Biochemist: The target is a peptidase A2 domain-containing protein from unclassified candidate division NC10, possibly just one domain of it, and the binder is a nanobody.

Target sequence: MGTFSVAVTVAHPTEPGSTARLELLVDTGATISFVPADVLANLGIEPRWAEREFETASGAVIRRRVGVASLAVDGHETITPVVFGEPGDAKVLGAVALDSLGLVVDPIARRLIPRRFLALREFLTLR

Starting nanobody: QVQLQESGGGLVQAGGSLRLSCAASGNDVSLVRNGWYRQAPGKEREFVAAITASGIIKYADSVKGRFTISRDNAKNTVYLQMNSLKPEDTAVYYCASALPEYWGQGTQVTVSS

Modelled complex:
Amino acid sequence: MGTFSVAVTVAHPTEPGSTARLELLVDTGATISFVPADVLANLGIEPRWAEREFETASGAVIRRRVGVASLAVDGHETITPVVFGEPGDAKVLGAVALDSLGLVVDPIARRLIPRRFLALREFLTLR
Amino acid sequence: QVQLQESGGGLVQAGGSLRLSCAASGNDVSLVRNGWYRQAPGKEREFVAAITASGIIKYADSVKGRFTISRDNAKNTVYLQMNSLKPEDTAVYYCASALPEYWGQGTQVTVSS
């Protein structure tokens, strides 16, 4: 199938400092991105909300904490919710992050590309 | 591919001013966190200033009130105005973009007493 991973830089959403770079599986079926909790903790990112339930691909319901992180991919950057992943959880770049980054999946090339904007410069006239 | 090019460094007497520029290509400075870092000989690279996409600005305590970060989105360029320079500001100054994901090659700033 057309699944693939991308390199993602993770940082604290407001405080300058260290970053972490890791491979996340691009998974448009996951709403919120999953990042290992120890990576987030080392960046000084703390959970912001009570635990949330998530359904895994197998149908299991898990409970995980959620916080906020900055993510950057190929020069695109966003601040987005992230799940504090436990050992054994998938490490994924989810749909909310992709949308906020302005990126979409090219399943043939198996890469992320900018969401196309039609900046139509009509020659009609030309224009 | 994001590329960053610093300029504006040089030799200046204590109390003087310099303006560093960081021209970016391959990304949009208005959409990412941009910043300045510096590294003095024998020391680790340290944070100086950052401006987020939304315009929130942060400074290291050692430069507050003397340095000003700004950006010109039309020129895709980030600036560091450095006033009241001190010998301890002597370092190679690097601009950084996207958290940072990308770094410039650095520009030398030397402040003589």

Numbering runs straight along each chain, with no antibody scheme. How does the starting design sit?

Structural biologist: These structures and their effects on binding are computed, and experiments would have to confirm them. In CDR3, Leu99 packs on target strand residues Thr9, Ala11, Ser70, Leu71, Ala72 and Glu77. Glu101 forms a salt bridge with the target's Arg21 and, with Tyr102, hydrogen bonds to the backbone of its Asp74–Gly75 loop. In CDR1, Val32 rests on target Glu77, while Arg33 hydrogen bonds to the backbone of target His12 and Pro13. Further along that loop, Glu15 pairs with the nanobody's CDR2 Lys58, and Pro16 meets its framework Phe47.

Biochemist: What happens with Val32 to Leu in the nanobody?

Structural biologist: It is predicted to diminish binding sharply, and no reliable pose emerges. Leucine is longer and branches farther from the backbone, so it may not fit where valine lies against target Glu77.

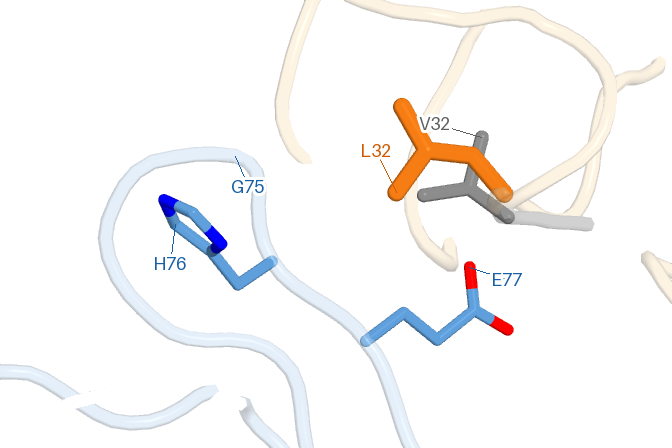
Val32 to Leu near target Gly75, His76 and Glu77, with the old side chain gray, the new one orange and target residues blue. Dashes in these pictures mark polar contacts in a single prediction; the text counts only contacts that most of the models share.

Biochemist: And Asn27 to His, Glu101 to Leu and Tyr102 to Ser?

Structural biologist: The combination is computed to be highly unfavorable, with the placement uncertain. CDR1 Asn27 only grazes target Gly75, but the other two grip that loop. Leucine cannot form the salt bridge and serine lacks tyrosine's packing surface, though their costs cannot be separated.

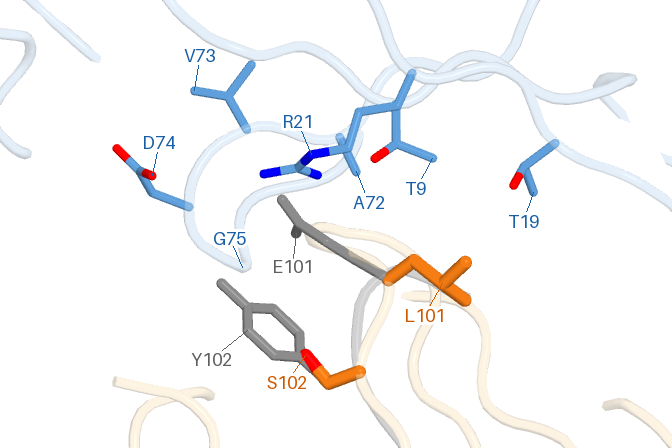
Glu101 to Leu and Tyr102 to Ser, overlaid on the earlier pose, near target Arg21, Asp74 and Gly75.

Biochemist: What about Val32 to Arg with Ala98 to Lys?

Structural biologist: These are predicted to diminish binding greatly, leaving no dependable model. CDR3 Ala98 just brushes target Ala72, Gly75 and Glu77. Positive charges might seem to suit that glutamate, but two long side chains may crowd the space.

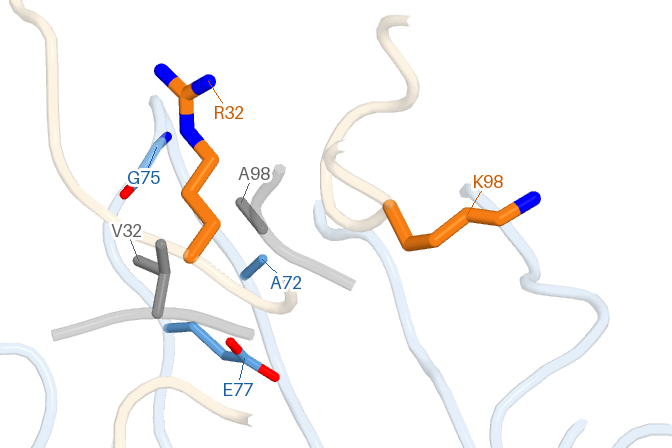
Val32 to Arg and Ala98 to Lys beside target Ala72, Gly75 and Glu77.

Biochemist: Suppose we take Leu99 to Asn and Tyr102 to Ala.

Structural biologist: That is computed to be very unfavorable, and the pose is unresolved. Asparagine puts a polar amide where leucine covers the target's strands, while alanine removes the ring beside its Gly75. Either could be responsible.

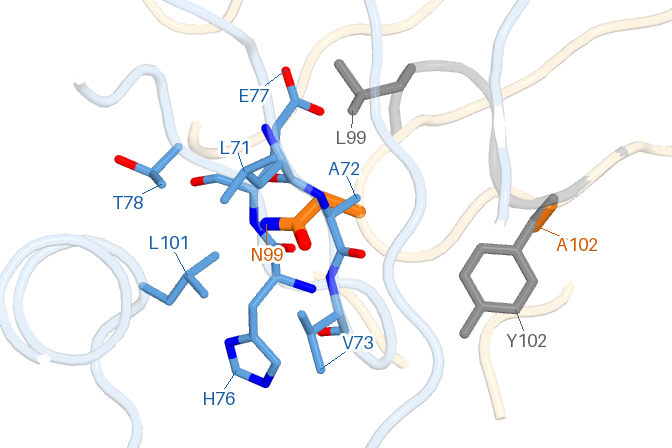
Leu99 to Asn and Tyr102 to Ala, overlaid on the earlier pose, near target Leu71, Ala72 and Glu77.

Biochemist: How does Arg33 to Ile fare?

Structural biologist: Alone, it is predicted to diminish binding severely, with no convincing complex. Arginine can donate hydrogen bonds to the backbone of target His12 and Pro13, and isoleucine's side chain cannot. Its own main chain also bonds to target Glu77, so it probably ties the loop and strand contacts together.

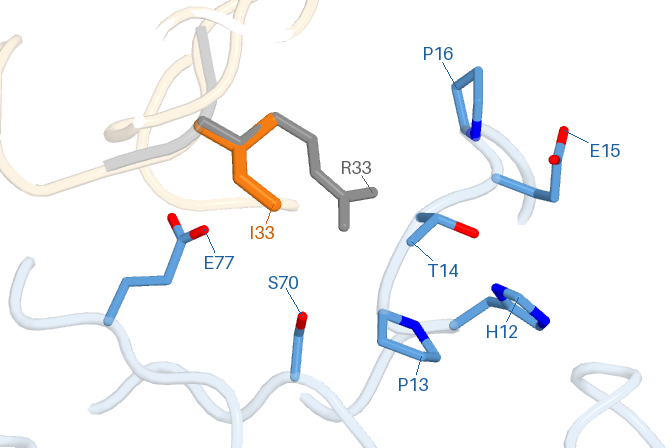
Arg33 to Ile, overlaid on the earlier pose, near target His12, Pro13 and Glu77.

Biochemist: And Val32 to Ser?

Structural biologist: This too is computed to be strongly unfavorable, without a trustworthy pose. Serine offers less nonpolar surface to target Glu77. Since the larger leucine also fares poorly, the site seems to need valine's particular size and shape.

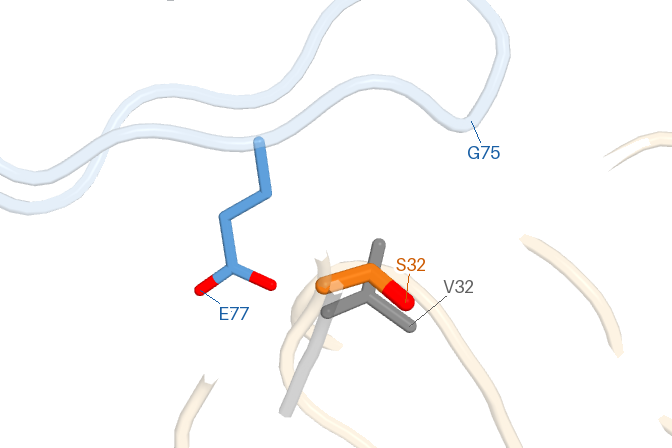
Val32 to Ser beside target Gly75 and Glu77.

Biochemist: What of Val32 to Ile, Ala98 to Val and Leu99 to Ile?

Structural biologist: Together they are predicted to diminish binding substantially, and the docking becomes uncertain. All stay hydrophobic, but two add bulk near target Glu77 and the third reshapes the main contact with the strands. I infer that shape matters here as well as hydrophobicity.

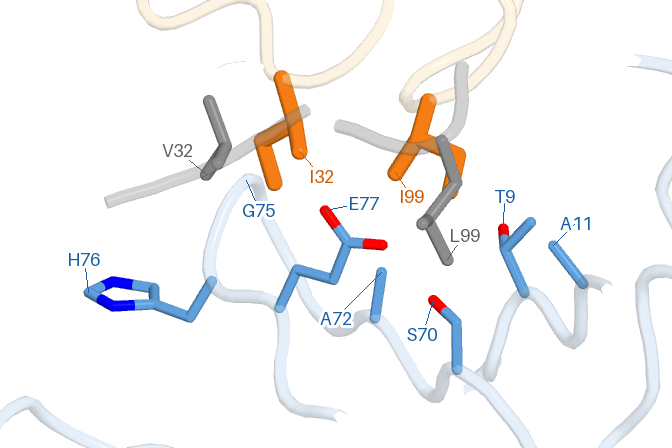
Leu99 to Ile and Val32 to Ile near target Ala11, Ala72 and Glu77.

Biochemist: Next is Glu101 to Ser.

Structural biologist: Predicted binding is essentially unchanged. Serine gives up the target's Arg21 salt bridge, Ala72 packing and backbone bonds at Asp74 and Gly75. It gains a hydrogen bond to target Thr9, and the nanobody's Ala50 settles on target Pro16. The salt bridge therefore looks dispensable. The starting design remains the best design so far.

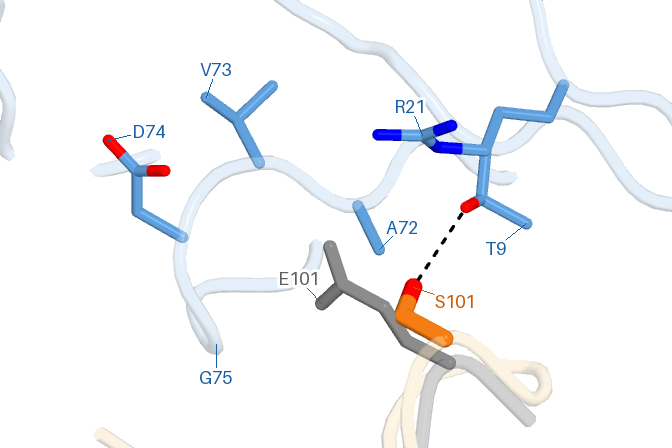
Glu101 to Ser near target Thr9, Arg21, Asp74 and Gly75.

Biochemist: What does Thr52 to Phe do in CDR2?

Structural biologist: It is predicted to boost binding. Threonine makes no lasting contact, whereas phenylalanine reaches target Thr14 and Pro16. Aromatic rings pack well against proline, which plausibly explains the gain. The nanobody's Arg33 also picks up a hydrogen bond to target Ser70, and its Tyr102 packs on target Asp74. This becomes the best design so far.

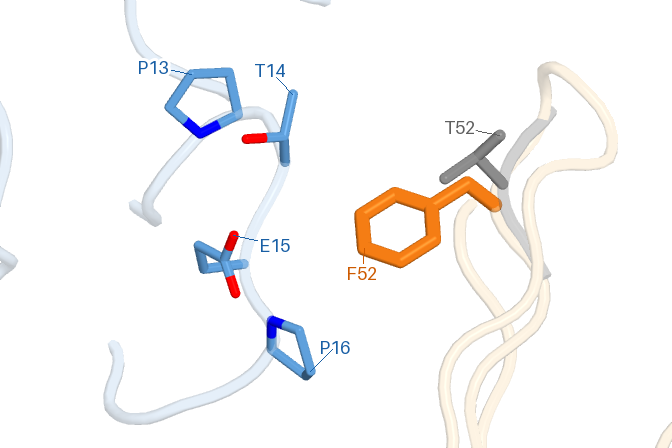
Thr52 to Phe beside the target loop from Pro13 to Pro16.

Biochemist: On that design, what about Leu31 to Gly and Glu101 to Gln?

Structural biologist: The pair is computed to be favorable. CDR1 position 31 only skims target Glu77, before and after. Glu101 already lacks its salt bridge in the Phe52 design. Glutamine keeps its contacts with target Ala72, Asp74 and Gly75, adds hydrogen bonds to Thr9 and the Ala72 backbone, and packs on Thr9 and Val73. An amide both donates and accepts hydrogen bonds, which may suit this exposed backbone, though glycine could contribute too. Both mutations are carried forward.

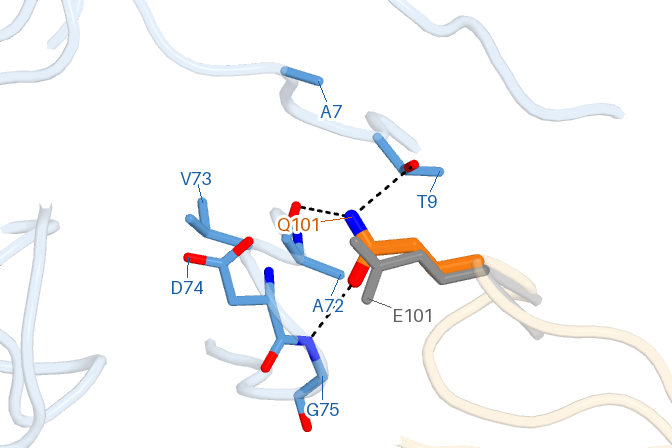
Glu101 to Gln near target Thr9, Ala72, Val73, Asp74 and Gly75.

Biochemist: Now Leu99 to Ser with Tyr102 to Asn?

Structural biologist: This variant is predicted to diminish binding steeply, and cannot be placed with confidence. Small polar side chains probably cannot replace leucine's cover of the target strands or tyrosine's packing on target Asp74 and Gly75.

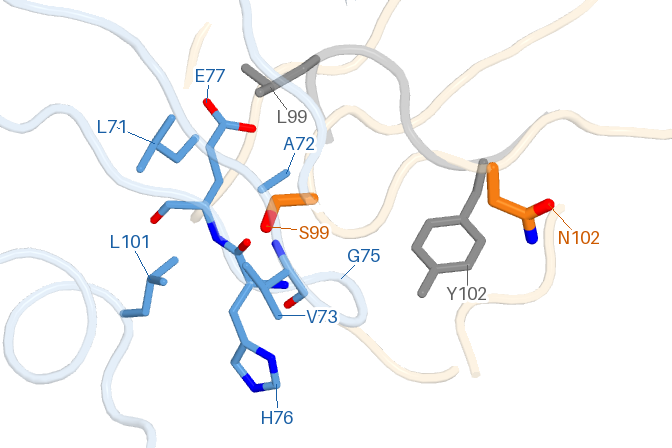
Leu99 to Ser and Tyr102 to Asn, overlaid on the earlier pose, near target Ala72, Gly75 and Glu77.

Biochemist: How about Phe52 to Tyr and Ala98 to His?

Structural biologist: They are computed to be markedly unfavorable, with no settled pose. Tyrosine adds a hydroxyl to the ring lying on target Thr14, Glu15 and Pro16, and histidine adds bulk near target Gly75. Either might clash, so this does not rule out tyrosine alone.

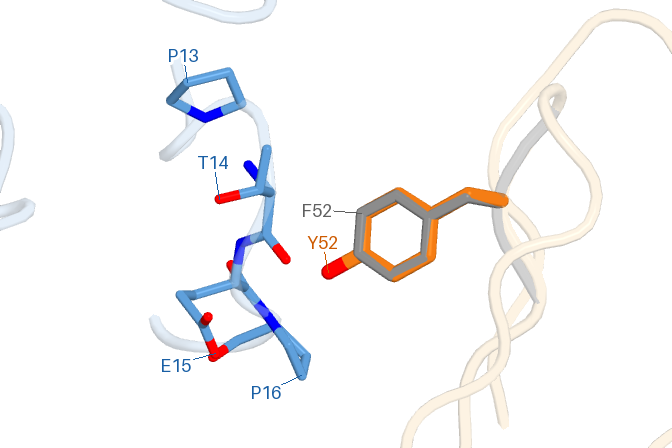
Phe52 to Tyr, overlaid on the earlier pose, beside target Pro13 to Pro16.

Biochemist: And Arg33 to Ser with Tyr102 to Gly?

Structural biologist: That variant is predicted to diminish binding heavily, and its orientation is unclear. Serine is probably too short to bridge target His12, Pro13 and Ser70, consistent with the need for arginine suggested by the isoleucine variant. Glycine also strips away the ring at target Gly75.

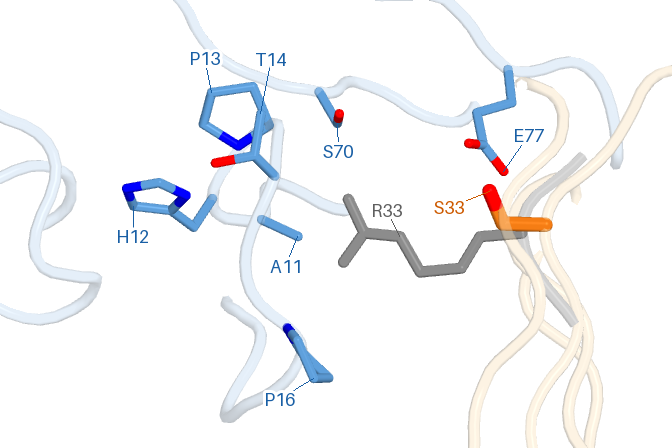
Arg33 to Ser, overlaid on the earlier pose, near target His12, Pro13 and Ser70.

Biochemist: What comes of Ser54 to Asp, Ile57 to Thr and Pro100 to Asp?

Structural biologist: These are predicted to boost binding greatly. CDR2 positions 54 and 57 make no steady contact in either form. In CDR3, Pro100 just grazes target Thr9 and Thr19, whereas aspartate packs on Thr19. The nanobody's Asn27 now packs on target Gly75 and hydrogen bonds to its backbone, and framework Tyr37 meets target Gly17. Removing proline may let CDR3 settle, but the contacts do not fully explain so large a gain, and no one mutation can take the credit. All three join the best design so far.

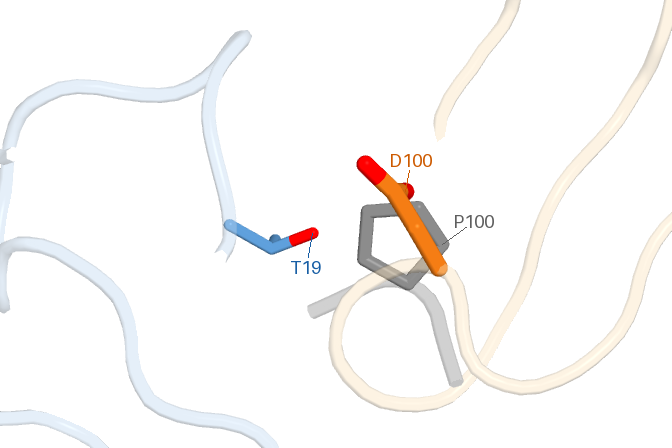
Pro100 to Asp beside target Thr19.

Biochemist: From there, what about Gly31 to Asn, Val32 to Tyr and Phe52 to Trp?

Structural biologist: The set is computed to be very unfavorable, yielding no credible pose. Each side chain grows, two near target Glu77 and one against Thr14 and Pro16. Position 32's earlier sensitivity makes tyrosine a suspect, but it is not isolated.

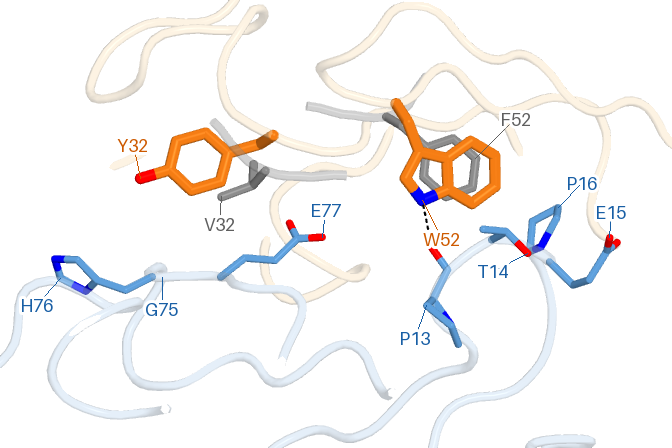
Phe52 to Trp and Val32 to Tyr near target Thr14, Pro16 and Glu77.

Biochemist: Then Arg33 to Ala, Leu99 to Ser and Tyr102 to His?

Structural biologist: They are predicted to diminish binding drastically, with no firm placement. The variant removes arginine's reach to target His12, Pro13 and Ser70, shrinks the contact with the strands and alters the ring at target Gly75, probably weakening several supports at once.

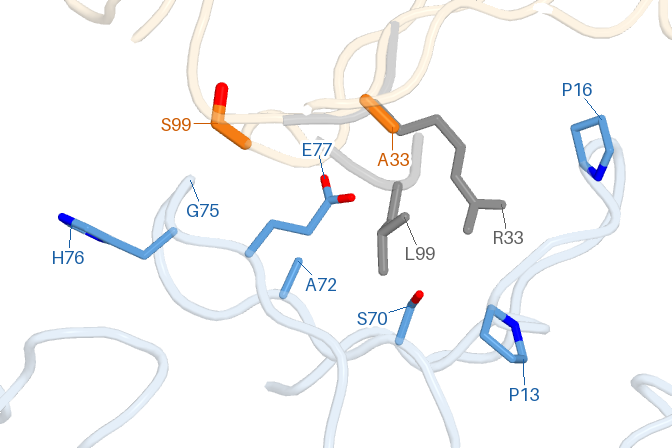
Arg33 to Ala and Leu99 to Ser, overlaid on the earlier pose, near target Pro13, Ser70 and Ala72.

Biochemist: What about Asn27 to Asp, Ala98 to Asp and Leu99 to Ser?

Structural biologist: Those are computed to be strongly unfavorable, and the pose is doubtful. Asn27 and Ala98 both pack on target Gly75 by now. Aspartates there may be repelled by target Asp74 and Glu77, although losing leucine could be enough by itself.

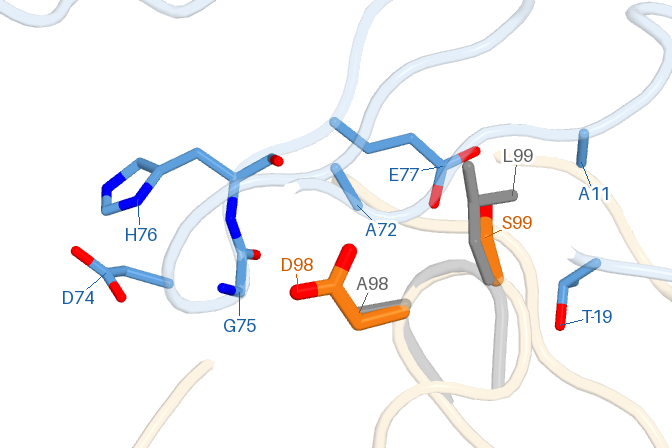
Leu99 to Ser and Ala98 to Asp, overlaid on the earlier pose, near target Asp74, Gly75 and Glu77.

Biochemist: How does Lys58 to Asn do?

Structural biologist: This single mutation is predicted to diminish binding sharply. Asparagine still packs on target Pro16, but loses the salt bridge with Glu15 and the hydrogen bond to the Thr14 backbone. Lysine's length and positive charge appear important to this loop.

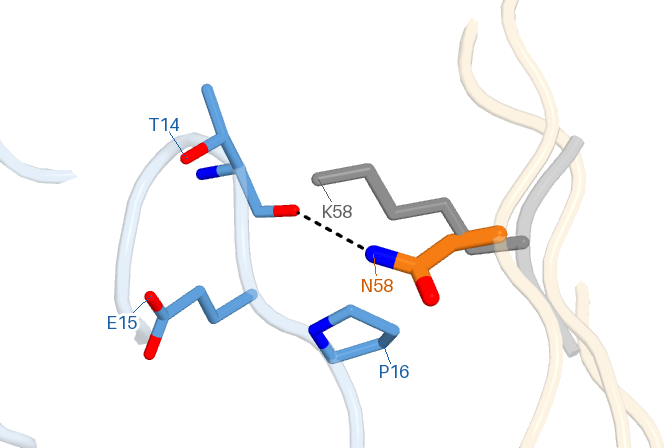
Lys58 to Asn beside target Thr14, Glu15 and Pro16.

Biochemist: And Gly31 to Thr, Lys58 to Gly and Leu99 to His?

Structural biologist: The variant is computed to be highly unfavorable, with no reliable complex. Glycine again forfeits the charge pairing with target Glu15, and histidine brings a polar ring to leucine's place on the strands. Threonine's part, near target Glu77, is unclear.

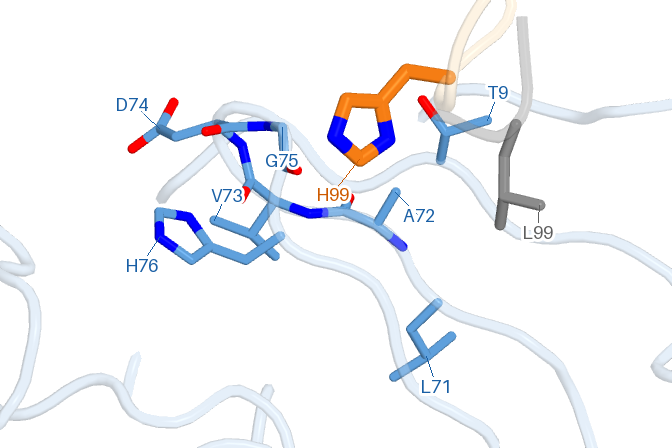
Leu99 to His, overlaid on the earlier pose, near target Thr9, Leu71 and Ala72.

Biochemist: Which design is best overall?

Structural biologist: The one carrying Leu31 to Gly, Thr52 to Phe, Ser54 to Asp, Ile57 to Thr, Pro100 to Asp and Glu101 to Gln. Its interface is modelled confidently, and its predicted binding far exceeds that of the starting design.

Final nanobody: QVQLQESGGGLVQAGGSLRLSCAASGNDVSGVRNGWYRQAPGKEREFVAAIFADGITKYADSVKGRFTISRDNAKNTVYLQMNSLKPEDTAVYYCASALDQYWGQGTQVTVSS

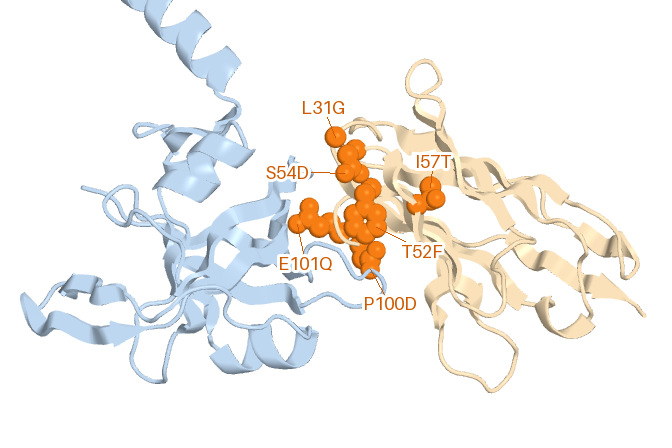
The final complex, with the target pale blue, the nanobody pale orange and side chains that differ from the start as orange spheres.

Biochemist: So what does this target want from a binder?

Structural biologist: On the target's loop from His12 to Gly17, the predictions favor long, positive side chains and aromatic packing: Arg33 for backbone hydrogen bonds, Lys58 for target Glu15, and Phe52 beside Phe47 on target Pro16. On the strands, they favor compact Val32 against target Glu77 and hydrophobic Leu99. Around target Gly75 they favor small Ala98, aromatic Tyr102 and the amides of Asn27 and Gln101, with Asp100 nearby on target Thr19. Position 101 need not be charged.

They argue against resizing Val32 or replacing Arg33 or Lys58, each supported by single mutations. Polar residues at 99, bulk or charge at 98 and loss of Tyr102 also look risky, though that evidence comes only from combined mutations.